Scientist: This site mixes exposed hydrophobic side chains with backbone groups, an amide and charges, so a binder has to displace water without stranding polar atoms. The target is general transcription factor IIH subunit 5, and the binder is a nanobody.

The target sequence: MVNVLKGVLIECDPAMKQFLLYLDEANALGKKFIIQDIDDTHVFVIAELVNVLQERVGELMDQNAFSLTQK

The starting nanobody: QVQLQESGGGLVQAGGSLRLSCAASGSISDDYLATWYRQAPGKQREWVATMDFERVPYYASSVEGRFTLSRDNAKNTVYLQMNSLKPEDTAVYYCNLNQNYVQYWGQGTQVTVSS

The two are predicted to dock like this:
């Protein structure tokens, strides 16, 4: 199977950034989704997993206190 | 296994231009993220710009419209064209390449913008 690597730059506040780092370290999606930790408010993630990430974070936060900003 | 060398820094007057180069050697493919960071004395390292796997560039708001990323795959070199330079752009500029989740760093090149 040909796997075309694509990434998306995500902009978020520092607290959400730390939460995303935690999820990646905890393997919460079942696979690695962070390609590069850029700075306190930016992270580059696998594009294919952005929708899954948004859904899973919504489930974990429940009150929709979480918002990802794609650039 | 990948070595990076930045070049093109120097002293320039405000409003001037410089082009930085980041030449990669070793076990390098076309499939990497290329990022420029900068660090001024006494400040934390700051993200400047990133070019993704599809060669789409992203810029920090402080440089957008003035800086342009480009890439020459035949030379395994990434360029940062810096126009309309300001004294606040003074910093050591670092190139970072991320290939297969491994990050490589150059030693940095000094850019000094005088008023």
């Amino acid at each position: 199977m040909v796997n075309v690597l694509k990434g998306v730059l995500i902009e978020c506040d520092p607290a959400m950034k730390q939460f995303l780092l935690y999820l990646d370290e905890a393997n919460a999606l079942g696979k690695k989704f962070i390609i590069q930790d850029i700075d306190d408010t930016h992270v580059f993630v696998i594009a294919e997993l952005v929708n899954v990430l948004q859904e899973r974070v919504g489930e974990l936060m429940d009150q929709n206190a979480f918002s990802l900003t794609q650039k | 296994q990948v070595q990076l060398q930045e070049s093109g820094g120097g002293l320039v007057q405000a409003g001037g231009s410089l082009r930085l180069s980041c030449a990669a050697s070793g076990s390098i493919s076309d499939d990497y993220l290329a990022t420029w960071y900068r660090q001024a004395p006494g400040k934390q390292r700051e993200w400047v710009a990133t070019m993704d796997f599809e060669r789409v560039p992203y810029y920090a708001s402080s440089v957008e419209g003035r800086f342009t990323l480009s890439r020459d795959n035949a030379k395994n070199t990434v360029y940062l064209q810096m126009n309309s330079l300001k004294p606040e752009d003074t910093a050591v500029y670092y190139c970072n390449l991320n290939q297969n989740y491994v990050q490589y760093w150059g030693q940095g090149t000094q850019v000094t913008v005088s008023s």

Colleague: Every verdict on binding is a prediction from a modelled interface, with structures and outcomes alike computed rather than measured. Numbering runs sequentially along each chain, without an antibody scheme. Each trial alters the incumbent, the best design so far.

Scientist: In the binder's CDR1, L33 rests against target I35 and F44. Is binding impaired by L33I?

Colleague: Yes, it's predicted to be impaired, so leucine stays. Isoleucine reaches the same residues, and the contacts don't explain the loss.

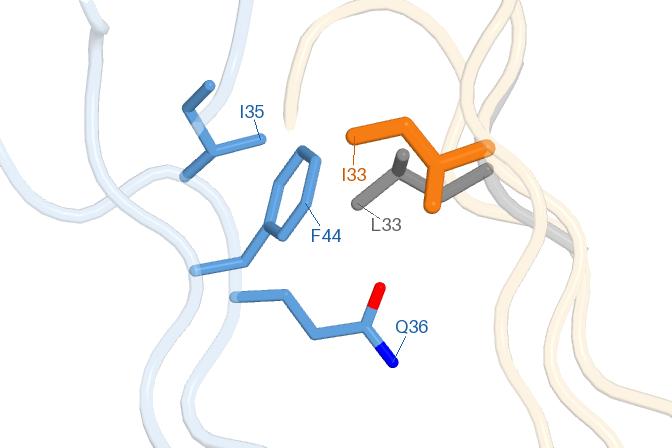
L33I beside target I35, Q36 and F44, with the old side chain gray, the new one orange and target residues blue. The close-ups each come from a single predicted structure, whose polar contacts are dashed; the discussion ignores those that don't recur across predictions.

Scientist: In CDR3, N96 hydrogen-bonds to target Q36, and Y101 lies against target K32 and I35. So if I introduce N96M and Y101L, does binding go down?

Colleague: Yes, predicted binding drops. M96 touches Q36 without the hydrogen bond, and L101 keeps only I35. Binder T35 gains a bond to Q36, while binder Q103 loses contact with it. Losing either the amide or the broad ring could be responsible.

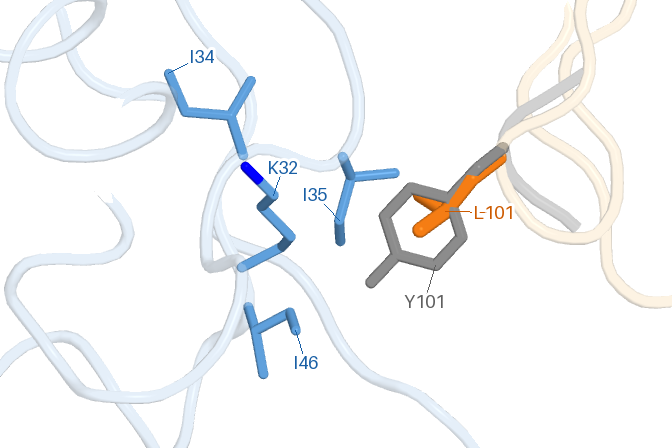
Y101L with target K32, I34, I35 and I46.

Scientist: CDR2's Y58 covers target L9 and F44, while CDR3's N98 hydrogen-bonds to target Q36 and the I35 backbone. Classify the effect on binding of Y58M and N98Q, plus Y101S at the tyrosine we just discussed: increased, decreased or unchanged.

Colleague: Greatly decreased, by prediction. The variant has no reliable docking arrangement, so I can't describe its contacts or blame a particular swap.

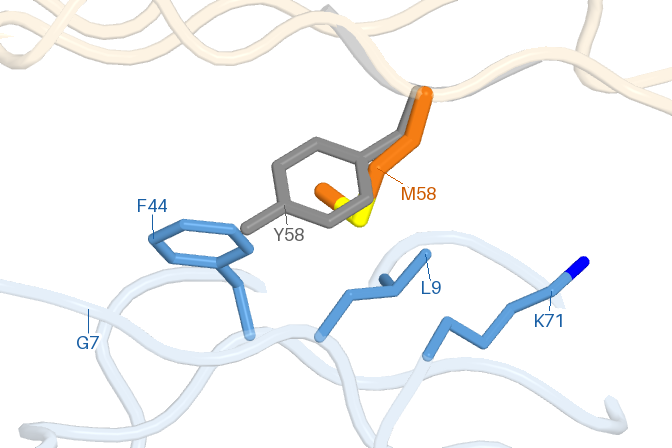
Y58M, laid onto the earlier design's pose, with target G7, L9, F44 and K71.

Scientist: CDR2's D52 leans on target F44, Y58 still covers L9 and F44, and N96 bonds to Q36. Is the D52S, Y58W, N96T variant worth pursuing for binding?

Colleague: No, it's expected to bind worse. W58 spreads over target V8, L9, F44 and K71, but S52 only grazes F44 and T96 has no lasting contact. Binder E54 loses its salt bridge to target K6, and Q103 leaves Q36. Those losses may outweigh anything the larger ring offers.

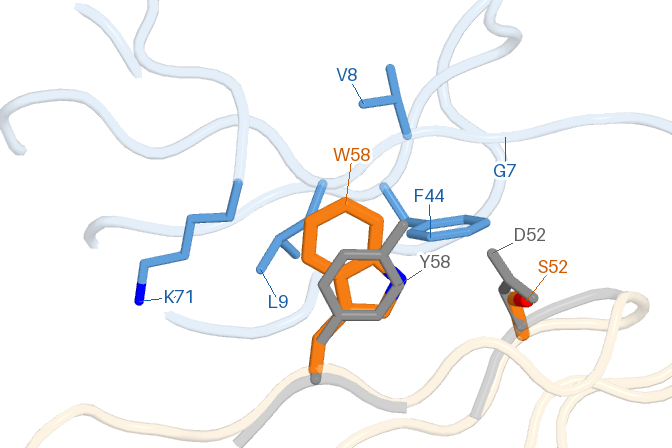
Y58W and D52S with target G7, V8, L9, F44 and K71.

Scientist: T50 in CDR2 just brushes target I38. Categorise T50L: affinity-enhancing, affinity-reducing or affinity-neutral.

Colleague: Affinity-enhancing in the model, making this the incumbent. L50 nestles against target I38 and F44. Leucine probably buries these hydrophobic strand residues better than short, polar threonine. The gain comes although binder L33 loses I35, Y58 loses F44, and framework Y37 loses its hydrogen bond to the I38 backbone.

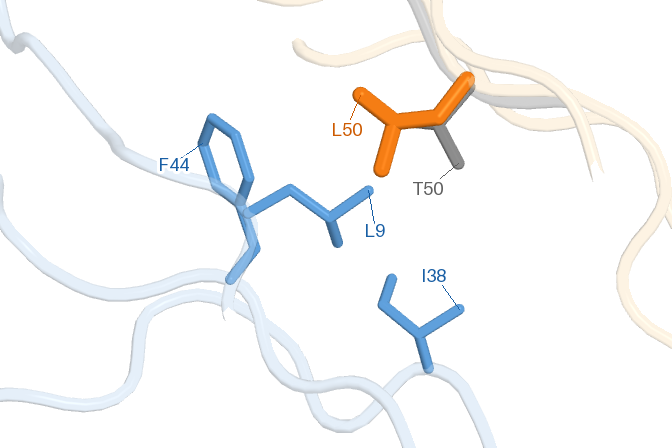
T50L with target L9, I38 and F44.

Scientist: CDR2's E54 forms a salt bridge with target K6. Does E54D improve complementarity at the interface?

Colleague: No, predicted binding is about unchanged, and the incumbent keeps E54. The shorter aspartate hardly reaches K6, which suggests that this bridge adds little in this setting.

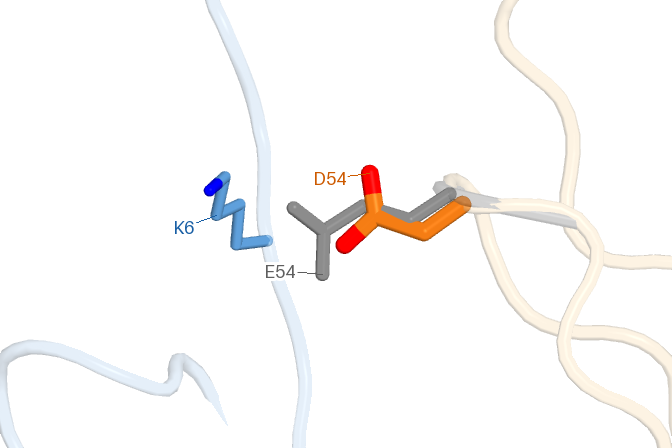
E54D with target K6.

Scientist: Binder L50 now sits against target I38 and F44. Is binding impaired by L50N?

Colleague: Yes, the prediction is weaker binding. N50 only skims target L9, I38 and F44. Among neighbouring changes, binder D52 gains a hydrogen bond to the target's G7 backbone, while binder F53 loses I35 and F44. Asparagine is near leucine in size, so its polarity is the likely mismatch.

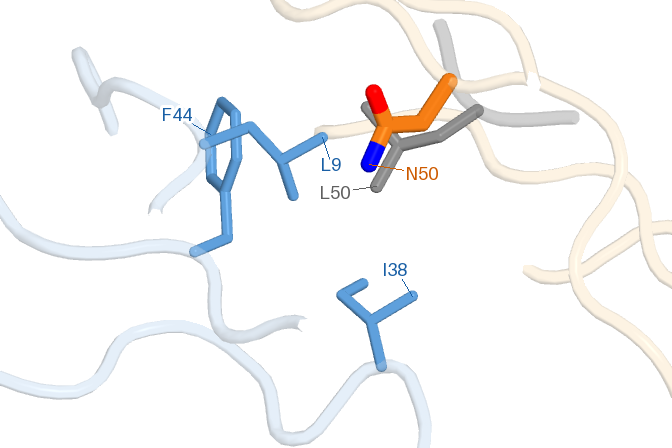
L50N with target L9, I38 and F44.

Scientist: In the incumbent, L33 touches target Q36 and F44, E54 pairs with K6, and CDR2's V56 has no stable partner. If I introduce L33M, E54D and V56T, does binding go down?

Colleague: No, predicted binding goes up, and all three swaps carry forward. M33 keeps leucine's partners. Target K6 now receives a hydrogen bond from T56 and salt bridges from D54 and D52. D52 also bonds to the G7 backbone, Y37 trades Q36 for the I38 backbone, and F53 leaves K6 and F44. Surrounding the lysine with oxygen atoms plausibly helps, but no single swap earns the credit, and E54D alone is about neutral.

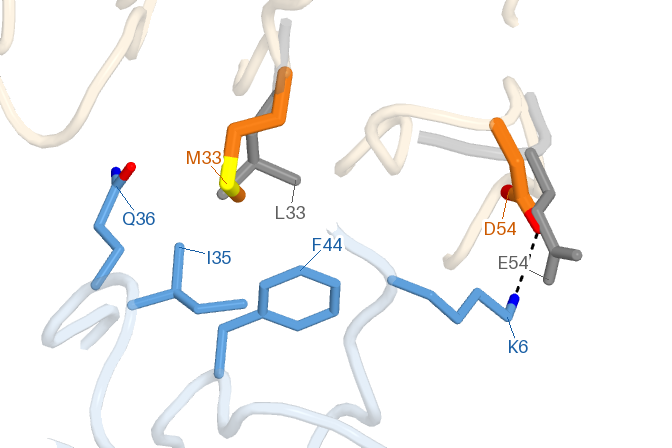
L33M and E54D with target K6, I35, Q36 and F44.

Scientist: Binder L50 still contacts target I38 and F44. Would you classify binding after the reversion L50T as increased, decreased or unchanged?

Colleague: Sharply decreased, the model says. T50 scarcely meets I38 and misses F44. Binder M33 picks up target I35, and Y37 switches from the I38 backbone to Q36. The polar network around K6 apparently can't replace the hydrophobic packing.

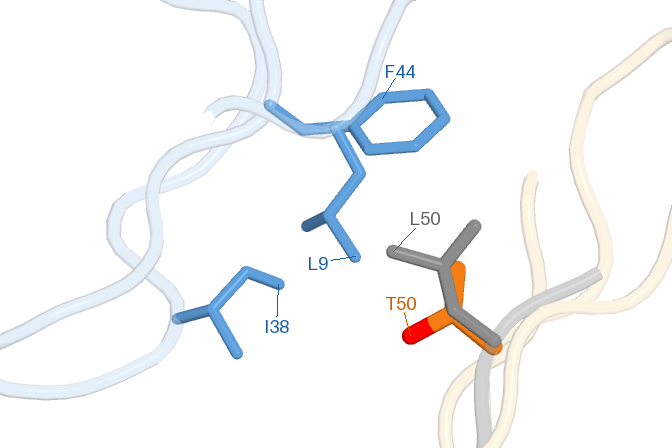
L50T with target L9, I38 and F44.

Scientist: Binder D54 pairs with target K6, Y58 covers L9 and F44, and CDR3's Q103 rests on Q36. Is the D54E, Y58V, Q103H variant worth pursuing?

Colleague: No, it's predicted to bind far worse. E54 and H103 keep their partners, but V58 makes only glancing contact with L9. The missing ring is a reasonable suspect, although D52 also loses its salt bridge and Y37 its backbone bond, and this trial can't separate the causes.

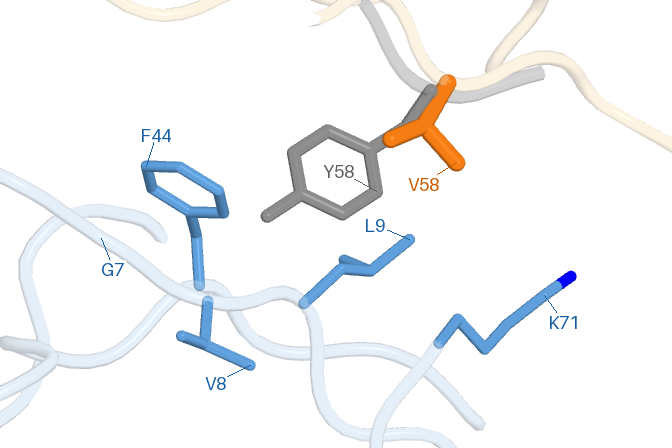
Y58V with target G7, V8, L9, F44 and K71.

Scientist: The binder's T35, in CDR1, only grazes target Q36, and R55 in CDR2 holds no steady contact. Categorise T35N with R55E: affinity-enhancing, affinity-reducing or affinity-neutral.

Colleague: Affinity-enhancing, as computed, so both join the incumbent. N35 hydrogen-bonds to Q36, and binder Q103 gains a hydrogen bond to it too. Amides both donate and accept, which may make asparagine a good partner for glutamine. E55 has no lasting contact, but the charge reversal could still contribute at a distance.

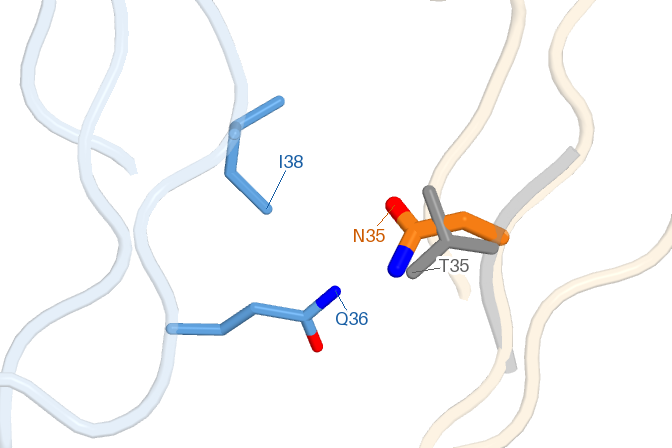
T35N with target Q36 and I38.

Scientist: Binder Y58 now bonds to the target's G7 backbone and lies against L9, F44 and K71. Its neighbour Y59 just brushes K71. Does Y58A with Y59R improve complementarity?

Colleague: No, modelled binding worsens greatly. A58 retains only a faint touch on L9, R59 finds no stable partner, and binder M33 loses Q36. Alanine supplies neither tyrosine's flat surface nor its hydroxyl, a likely cost, though Y59R may share the blame.

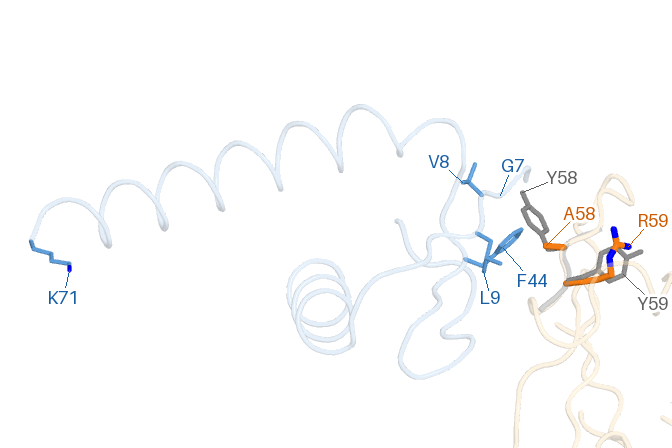
Y58A and Y59R with target G7, V8, L9, F44 and K71.

Scientist: Take binder L50 again, against target I38 and F44. Is binding impaired by L50E?

Colleague: Yes, severely, according to the prediction. No dependable pose emerges, so there are no new contacts to read. Presumably it costs too much to strip water from a carboxylate and press it against a hydrophobic patch.

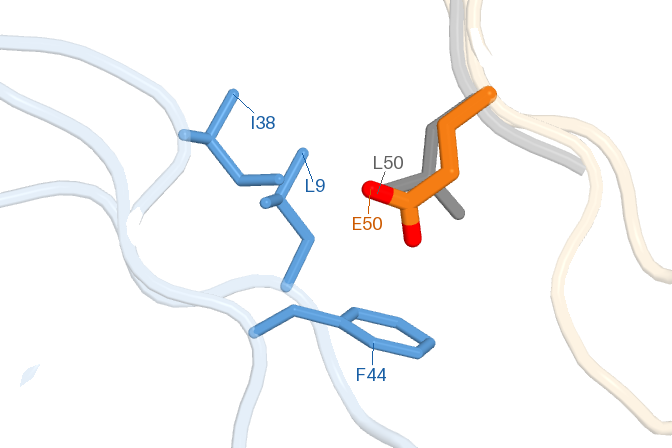
L50E, laid onto the earlier design's pose, with target L9, I38 and F44.

Scientist: Binder D52 touches target K6 and F44, with a salt bridge to K6 and a hydrogen bond to the G7 backbone. So if I introduce D52L, does binding go down?

Colleague: Yes, computed binding drops steeply. L52 keeps only F44, while binder L50 loses F44 and F53 loses target I35. Leucine can form neither polar interaction, so hydrophobic character seems to pay only where the facing atoms suit it.

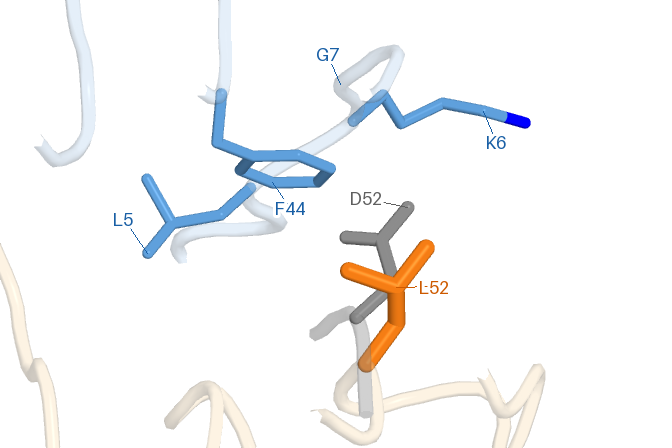
D52L with target L5, K6, G7 and F44.

Scientist: The incumbent has L50 on target I38 and F44, D54 paired with K6, and Y59 skimming K71. Classify binding with L50G, D54K and Y59K as increased, decreased or unchanged.

Colleague: Decreased, by a large predicted margin. None of the new residues holds a steady contact, and the binder shifts on the target. Glycine probably leaves the hydrophobic patch unfilled, and the added lysines may repel the target's, but these effects aren't isolated.

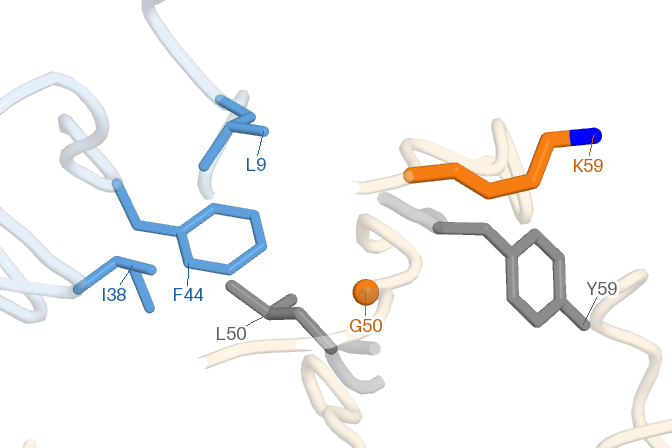
L50G and Y59K with target L9, I38 and F44.

Scientist: Binder M33 contacts target Q36 and F44, and Y58 spans G7, L9, F44 and K71. Is the M33Q, Y58V variant worth pursuing for binding?

Colleague: No, it binds worse in the model. Q33 keeps only F44, and V58 only L9. Binder E55 gains a salt bridge to K6 as D52 loses its own, and the Y59 backbone bonds to K71. Those gains seem insufficient to offset the lost contacts.

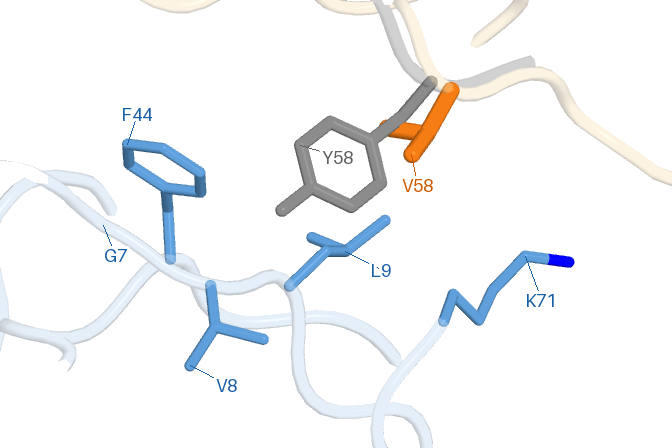
Y58V with target G7, V8, L9, F44 and K71.

Scientist: Which design comes out best overall?

Colleague: The one carrying L33M, T35N, T50L, E54D, R55E and V56T. It's predicted to bind far better than the start, with a confidently modelled interface.

Its sequence: QVQLQESGGGLVQAGGSLRLSCAASGSISDDYMANWYRQAPGKQREWVALMDFDETPYYASSVEGRFTLSRDNAKNTVYLQMNSLKPEDTAVYYCNLNQNYVQYWGQGTQVTVSS

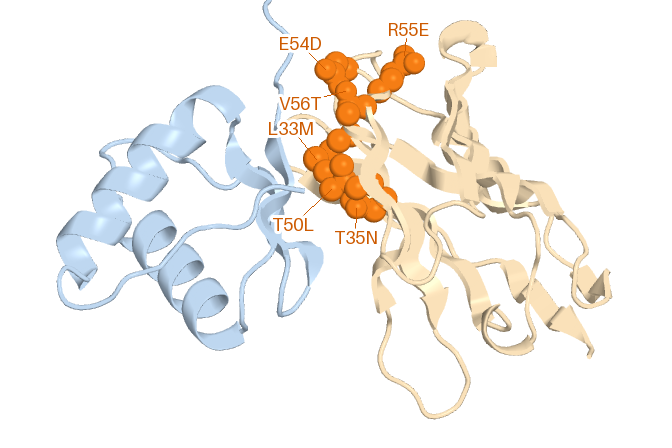
The whole final complex, with the target pale blue, the binder pale orange and side chains that differ from the start as orange spheres.

Scientist: So what does this target want from a binder?

Colleague: The predictions favor hydrophobic cover for target L9, I38 and F44. Leucine at binder position 50 has the clearest support, beating threonine, asparagine and glutamate in single swaps. Y58 and M33 extend that cover, as does framework W47, which goes untested. Every variant replacing Y58 fares worse, though each includes other swaps.

Around that patch, they favor matched polar partners: binder D52, D54 and T56 for target K6, and the amides of binder N35, N96, N98 and Q103 for target Q36. Binder Y37, D52, Y58 and N98 also hydrogen-bond to the target's backbone. On this evidence, avoid small, polar or charged residues at 50 and a hydrophobic replacement for D52, and be wary of shrinking Y58 or placing positive charge opposite the target's lysines.